Client: What surface does my nanobody cover on its target, a luciferase domain-containing protein from Bacteroidota?
The target sequence is: MFLFIIKYFGFLKHVPGLPHVFDGLLRLYTLLFNFRLLEAIDEIEAELVTWENVTTSLHKYGGLQFNYNGKELGHIHSNGLLDMPLSRIVKQRLMLQDKRVKDHHSFVNSGWISVYMNSPKDSVLAITLFKTSYQQLRDRDLCLTQKETPC
The starting nanobody is: QVQLVESGGGVVQPGRSLRLSCAASGSILLLDETGWYRQAPGKQRELVASIALMGVFINYADSVKGRFTISRDNSKNTMYLQMNSLKPEDTAVYYCYARKESIGKPDFGKTYDYWGQGTQVTVSS

Consultant: A mostly helical one. CDR1 and CDR2 cover a largely hydrophobic patch around the target's Val90, Leu94, Val124 and Thr128. CDR3 runs from the target's Thr50, Trp51 and Glu52 across to Lys131, Tyr134, Gln135 and Arg138. Numbering is sequential along each chain, with no antibody scheme. All the structures and outcomes here are computed, and none is measured.

Client: Each step changes the binder, starting from the best design so far. Is leucine in place of Gly104 predicted to be better, worse or equivalent?

Consultant: Worse, so the starting design stays. Glycine only grazes the target's Thr50 and Trp51, and with leucine the complex cannot be modelled reliably. A branched side chain may not fit here, or the loop may need glycine's flexibility.

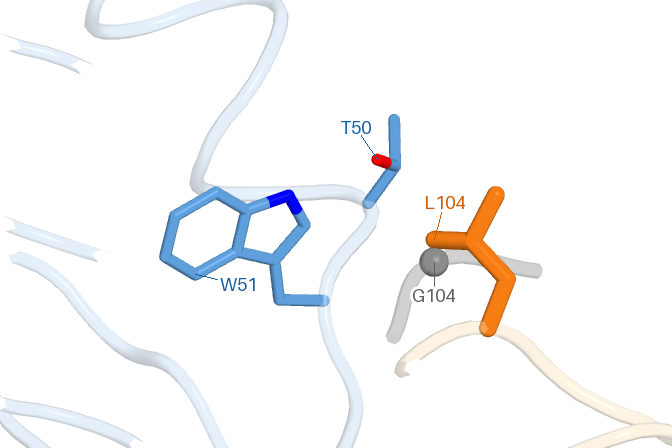
Leucine in place of Gly104 near the target's Thr50 and Trp51, with the old side chain gray, the new one orange and target residues blue. Throughout, dashed lines are the polar contacts of just the one model drawn; the text follows the consensus of the predictions, so the two can differ.

Client: How is predicted binding affected by isoleucine in place of Leu53?

Consultant: It isn't, really, and leucine stays. Leucine rests against the target's Val90 and Thr132, while isoleucine just brushes Thr132. A new hydrogen bond from the binder's Gly55 backbone to the target's Gln97 may offset the lost packing.

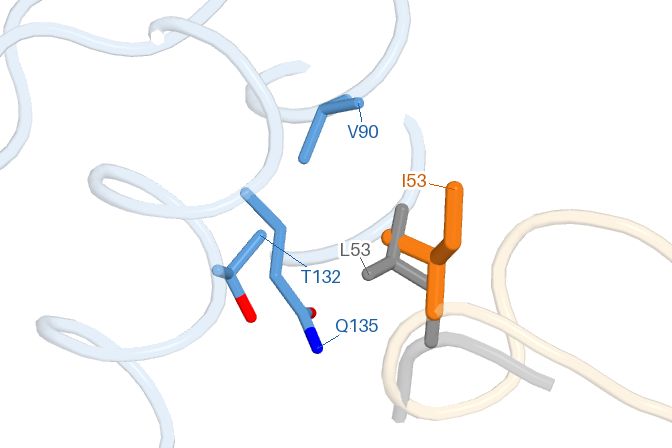
Isoleucine in place of Leu53, with the target's Val90, Thr132 and Gln135.

Client: Do phenylalanine in place of Met54, valine in place of Ile103 and serine in place of Gly104 make the binder less effective?

Consultant: No, it is predicted to be more effective, and all three carry forward. Phenylalanine keeps methionine's contacts with the target's Leu94, Thr128 and Leu129. Valine, like isoleucine, lies against Trp51, Lys131 and Tyr134 and pairs backbones with Glu52. Serine adds packing and a hydrogen bond to Thr50, a plausible gain, though the credit cannot be divided.

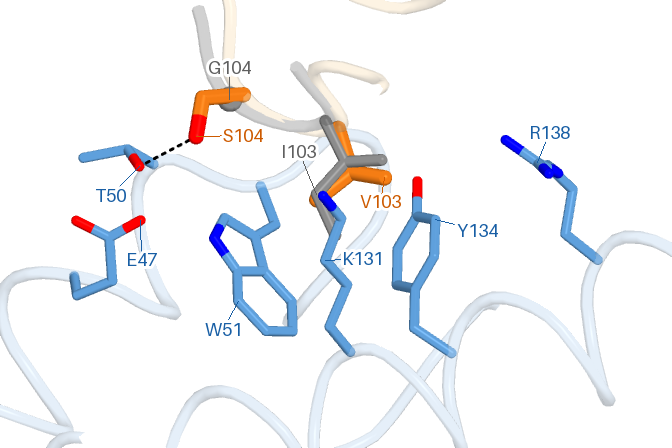
Valine in place of Ile103 and serine in place of Gly104, with the target's Thr50, Trp51, Lys131 and Tyr134.

Client: What is the impact of glutamate in place of Asp32, phenylalanine in place of Ser104 and glutamine in place of Phe108?

Consultant: Predicted binding strength falls sharply, and none is kept. No dependable binding position emerges. Aspartate makes a salt bridge to the target's Lys131 and a hydrogen bond to Gln135, serine bonds to Thr50, and the binder's Phe108 covers the target's Glu52 and Tyr134. Disturbing any of these could be responsible.

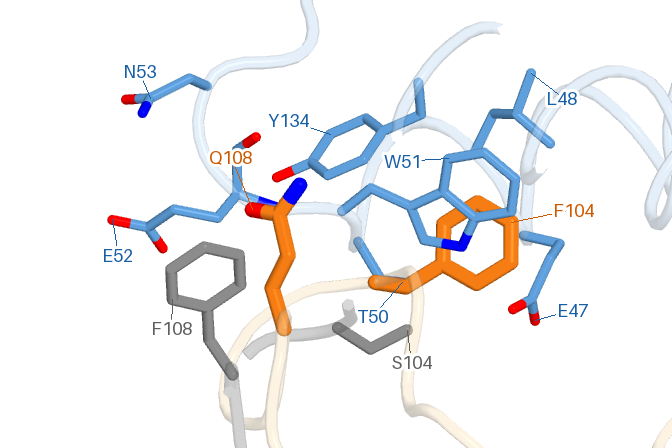
Phenylalanine in place of Ser104 and glutamine in place of Phe108, laid onto the earlier design's pose near the target's Thr50, Glu52 and Tyr134.

Client: Would phenylalanine in place of Leu29, tryptophan in place of Phe54 and tyrosine in place of Lys100 leave binding unaffected?

Consultant: No, it is expected to drop, so they are set aside. Position 29 keeps its contacts, tryptophan also reaches the target's Leu125, and position 100 still only skims Lys131. The binder's Leu30, however, loses its packing against the target's Val124. The larger rings may crowd this patch.

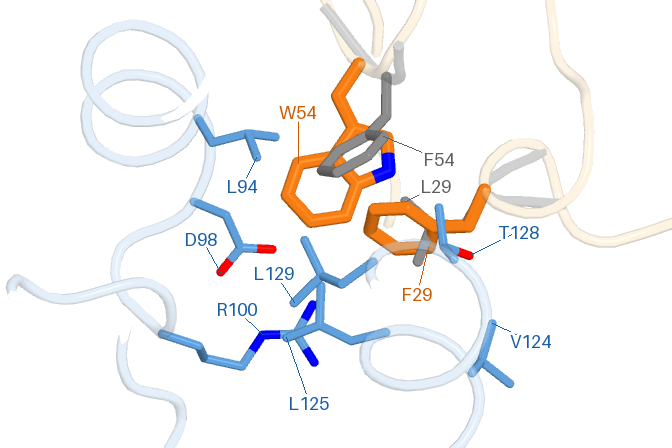
Tryptophan in place of Phe54 and phenylalanine in place of Leu29, with the target's Leu94, Val124, Leu125, Thr128 and Leu129.

Client: Tell me whether aspartate in place of Ser27 and lysine in place of Ser104 leave binding better or worse.

Consultant: Neither; predicted binding looks about equal, and both serines stay. Aspartate sits more closely against the target's Val124. Lysine trades serine's bond to Thr50 for a salt bridge with Glu47, so a long, flexible side chain seems acceptable here when it finds a partner.

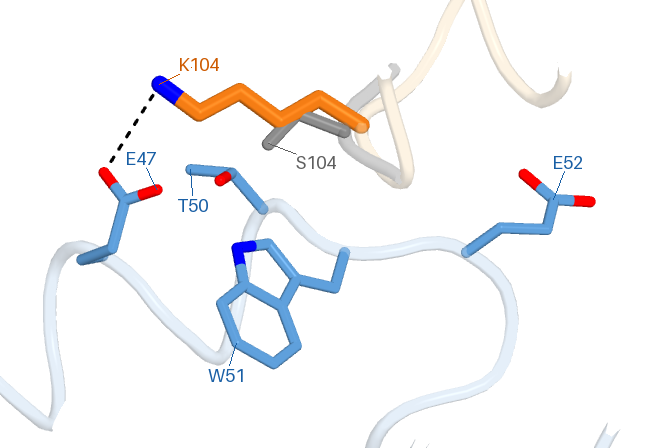
Lysine in place of Ser104, with the target's Glu47, Thr50, Trp51 and Glu52.

Client: How do you evaluate leucine in place of Phe57 with tyrosine in place of Val103?

Consultant: As a worse binder in the prediction, so the pair is dropped. Leucine loses phenylalanine's contact with the target's Arg93. Tyrosine keeps valine's contacts and adds a hydrogen bond to Gln135, but the binder's Glu101 loses its hydrogen bonds to Gln135 and Lys131. The ring may be displacing a useful neighbour.

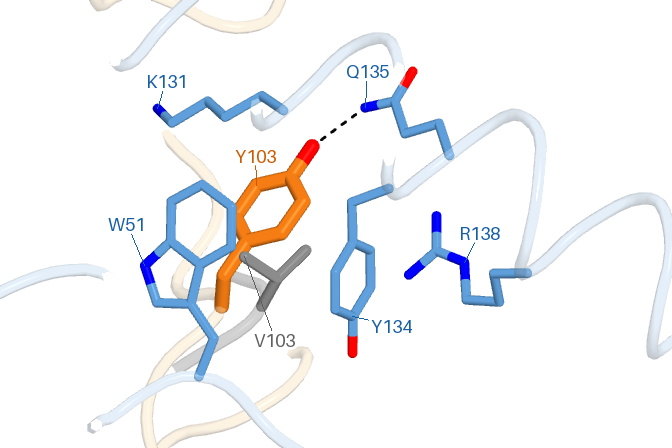
Tyrosine in place of Val103, with the target's Trp51, Lys131, Tyr134, Gln135 and Arg138.

Client: How does phenylalanine in place of Leu29, alone, affect binding?

Consultant: Negatively, in the model, and leucine stays. The backbone hydrogen bond to the target's Thr128 survives, but packing shifts from Val124 to Leu125 and Thr128. Leucine's shape apparently fits better, and this replacement could explain some of the earlier loss alongside tryptophan.

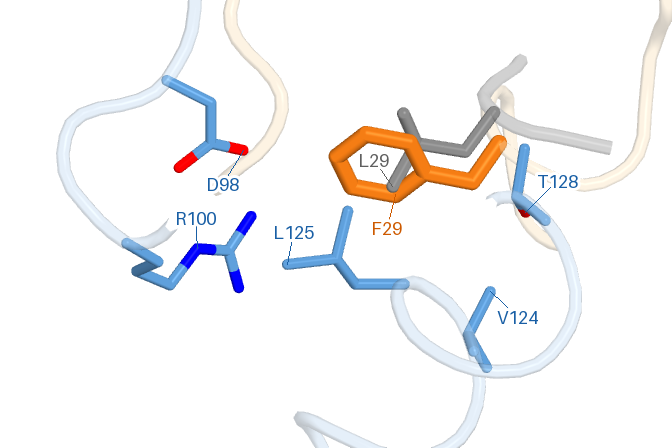
Phenylalanine in place of Leu29, with the target's Val124, Leu125 and Thr128.

Client: Is the binder less effective with tyrosine in place of Phe57, tyrosine in place of Glu101 and valine in place of Phe108?

Consultant: Yes, far less by prediction, and none carries forward. The model finds no convincing arrangement. Tyrosine cannot reproduce glutamate's salt bridge to the target's Arg138, and valine offers less surface for Glu52 and Tyr134. Either could matter, as could the change beside Arg93 at binder position 57.

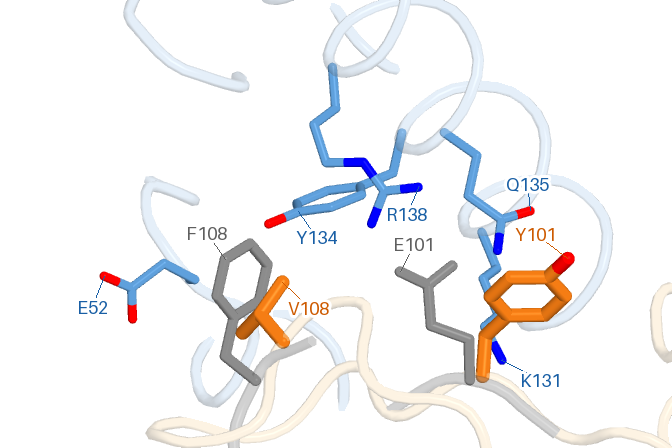
Tyrosine in place of Glu101 and valine in place of Phe108, laid onto the earlier design's pose near the target's Glu52, Tyr134, Gln135 and Arg138.

Client: What does isoleucine in place of Leu30 do to binding strength?

Consultant: Predicted strength increases, making this the best design so far. Leucine packs against the target's Val124, whereas isoleucine only lightly touches Val124, Thr128 and Lys131. The benefit looks indirect: the binder's Leu29, Phe54 and Phe108 gain packing against the target's Leu125, Val90 and Arg138, respectively.

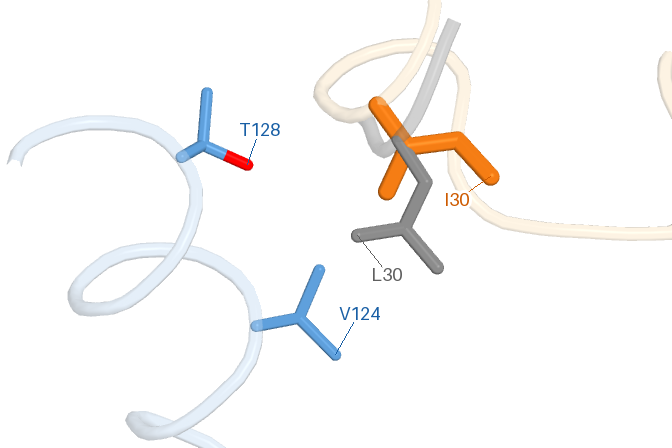
Isoleucine in place of Leu30, with the target's Val124 and Thr128.

Client: Is it true that threonine in place of Asp32 and isoleucine in place of Ser104 leave binding unchanged?

Consultant: No, predicted binding drops steeply, with no trustworthy complex, and both are discarded. Threonine lacks the charge to pair with the target's Lys131. Isoleucine lacks the hydroxyl of serine, which now hydrogen-bonds to both Thr50 and Trp51. Either loss may contribute.

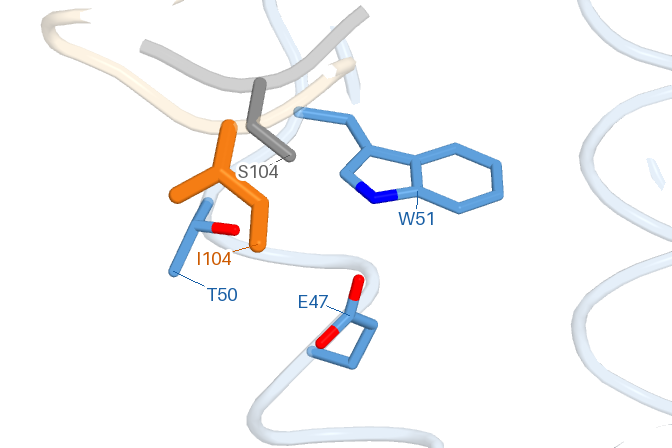
Isoleucine in place of Ser104, with the target's Glu47, Thr50 and Trp51.

Client: Better or worse with asparagine in place of Asp32, valine in place of Leu53 and threonine in place of Ser104?

Consultant: Far worse in the prediction, and none stays. The replacements look mild, yet the binding position becomes uncertain. Asparagine removes the charge facing the target's Lys131, valine shortens the reach toward Val90, and threonine adds a branch beside Thr50. Their effects cannot be separated.

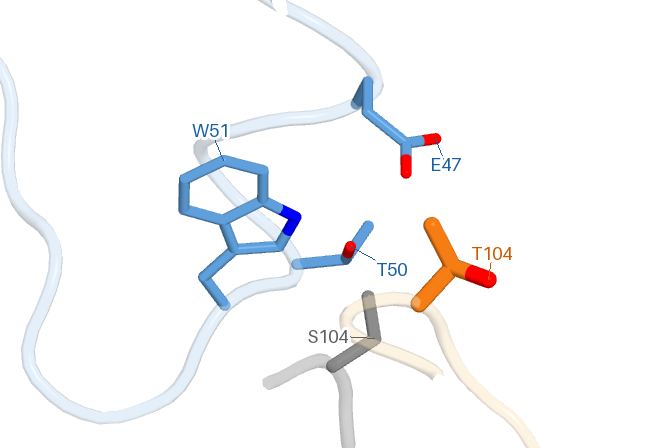
Threonine in place of Ser104, with the target's Glu47, Thr50 and Trp51.

Client: Evaluate leucine in place of Ile30, methionine in place of Phe54 and glycine in place of Ser104.

Consultant: A worse binder, as computed, so these returns to the starting residues are not kept. Leucine regains the target's Val124, but glycine loses the bonds to Thr50 and Trp51. Methionine picks up Leu129 while giving up Val90, Thr132 and a backbone bond to Gln97. This supports the three current residues as a group.

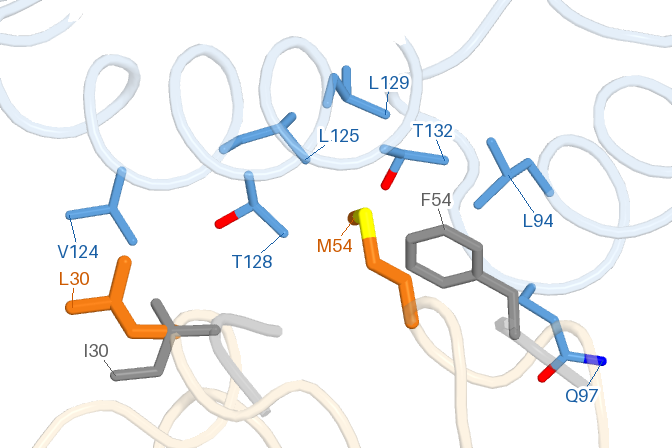
Methionine in place of Phe54 and leucine in place of Ile30, with the target's Leu94, Gln97, Val124, Thr128, Leu129 and Thr132.

Client: How is binding affected by histidine in place of Glu101?

Consultant: Very negatively, the model predicts, so glutamate stays. Histidine retains the backbone bond to the target's Lys131 but loses the Gln135 hydrogen bond and the Arg138 salt bridge. Some CDR2 contacts shift too. As a lone replacement, it strongly suggests that the carboxylate matters.

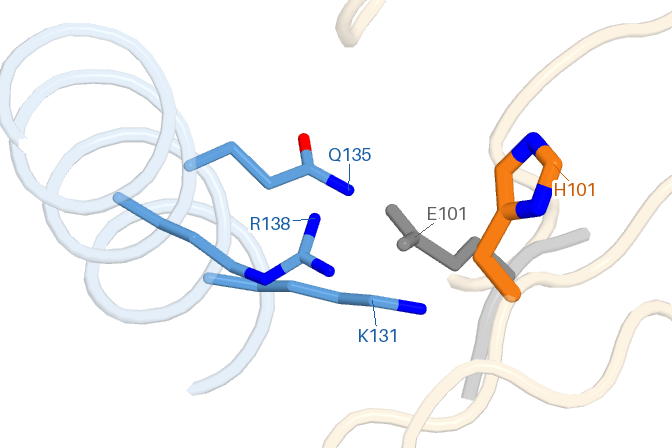
Histidine in place of Glu101, with the target's Lys131, Gln135 and Arg138.

Client: Do phenylalanine in place of Leu31 and leucine in place of Phe57 render the binder less effective?

Consultant: No, more effective by prediction, and this becomes the best design so far. Neither position steadily touches the target before or after, so direct contacts don't explain it. The loops may settle differently: the binder's Leu29 swaps packing on the target's Thr128 for a backbone hydrogen bond, and the binder's Val56 gains contact with Arg93.

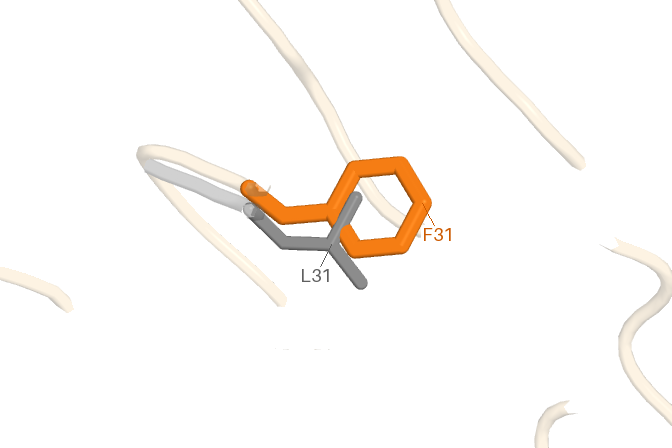
Phenylalanine in place of Leu31, with no target residue close enough to be drawn.

Client: Identify the impact of glutamate in place of Ser27, tyrosine in place of Phe54 and asparagine in place of Lys105.

Consultant: Computed binding strength decreases greatly, and all are left behind. Glutamate packs against the target's Val124, and asparagine keeps the backbone pairing with Thr50 while hydrogen-bonding to Glu52. Tyrosine holds Leu94 and Thr128 but loses Val90, Thr132 and the Gln97 bond. Its hydroxyl may suit this hydrophobic patch poorly, though it is not tested alone.

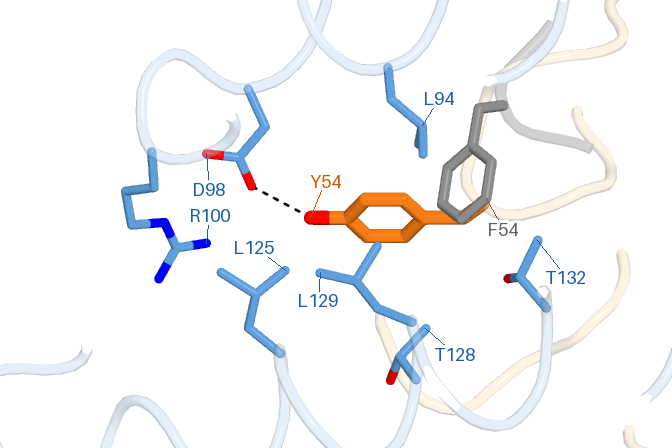
Tyrosine in place of Phe54, with the target's Leu94, Leu125, Thr128, Leu129 and Thr132.

Client: Would serine in place of Leu29 and isoleucine in place of Val56 leave binding as it is?

Consultant: No, a large drop is predicted, and neither is kept. Isoleucine meets the target's Ile89, Val90 and Arg93 just as valine does. Serine gives up leucine's packing on Val124 and Leu125 and the backbone bond to Thr128, making it the likelier cause.

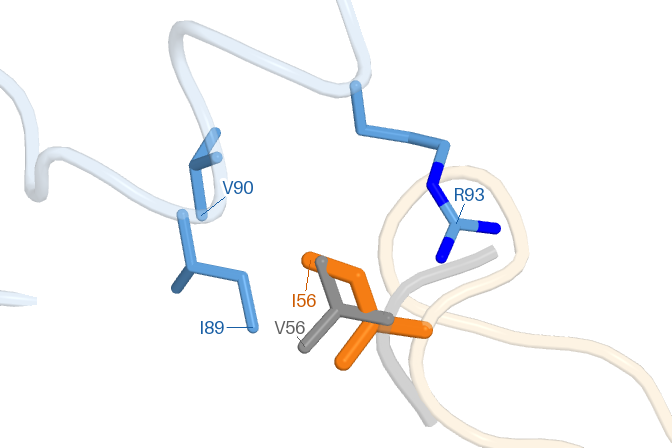
Isoleucine in place of Val56, with the target's Ile89, Val90 and Arg93.

Client: With leucine in place of Phe54, tryptophan in place of Val103 and threonine in place of Ser104, how does the nanobody compare with the best design so far?

Consultant: It binds much worse, as modelled, with no reliable placement, so none is adopted. Leucine may underfill the space between the target's Val90, Leu94 and Thr128. Tryptophan may crowd Trp51 and Tyr134, and threonine may fit badly beside Thr50. No single cause can be picked out.

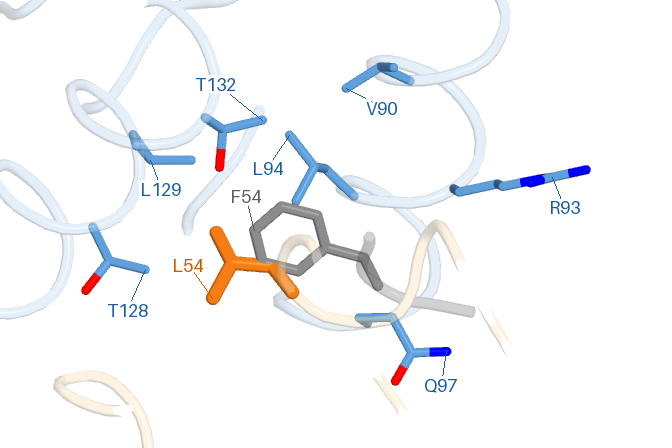
Leucine in place of Phe54, with the target's Val90, Leu94, Gln97, Thr128 and Thr132.

Client: Which design comes out best overall?

Consultant: The one carrying Ile30, Phe31, Phe54, Leu57, Val103 and Ser104. It is predicted to bind far better than the start, with a confidently modelled interface.
Its sequence is: QVQLVESGGGVVQPGRSLRLSCAASGSILIFDETGWYRQAPGKQRELVASIALFGVLINYADSVKGRFTISRDNSKNTMYLQMNSLKPEDTAVYYCYARKESVSKPDFGKTYDYWGQGTQVTVSS

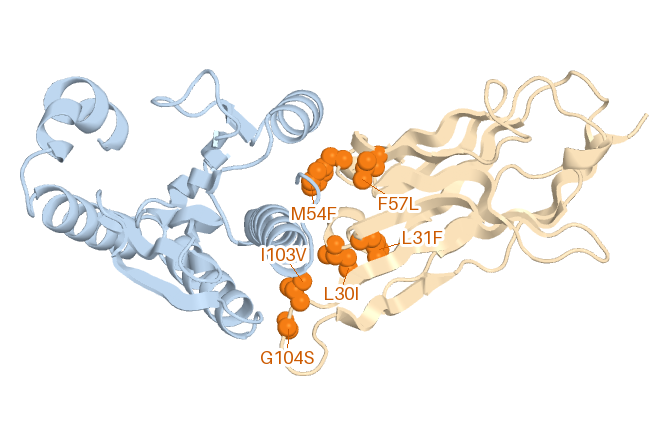
The whole final complex, with the target pale blue, the binder pale orange and side chains that differ from the start as orange spheres.

Client: What does this target want from a binder?

Consultant: The predictions favor fitted hydrophobic side chains beside an acidic pair. On the binder, Leu29 covers the target's Val124 and Leu125, while the binder's Leu53, Phe54 and Val56 cover the patch around Val90 and Leu94. The binder's Asp32 and Glu101 pair with the target's Lys131 and Arg138, and both bond to Gln135, with the clearest evidence for Glu101.

In CDR3, they favor compact Val103 against the target's Trp51 and Tyr134, Ser104 bonding to Thr50, and aromatic Phe108 over Glu52, Tyr134 and Arg138. The backbones at binder positions 103 and 105 pair with the target's Glu52 and Thr50. The binder's Ile30, and Phe31 together with Leu57, seem to help indirectly.

They disfavor phenylalanine at binder position 29, histidine at 101 and leucine at 104, each tested alone. With less certainty, because other replacements accompany them, they also argue against changing Asp32 or Phe108, serine at 29, tyrosine or tryptophan at 54 or 103, and other branched or aromatic side chains at 104.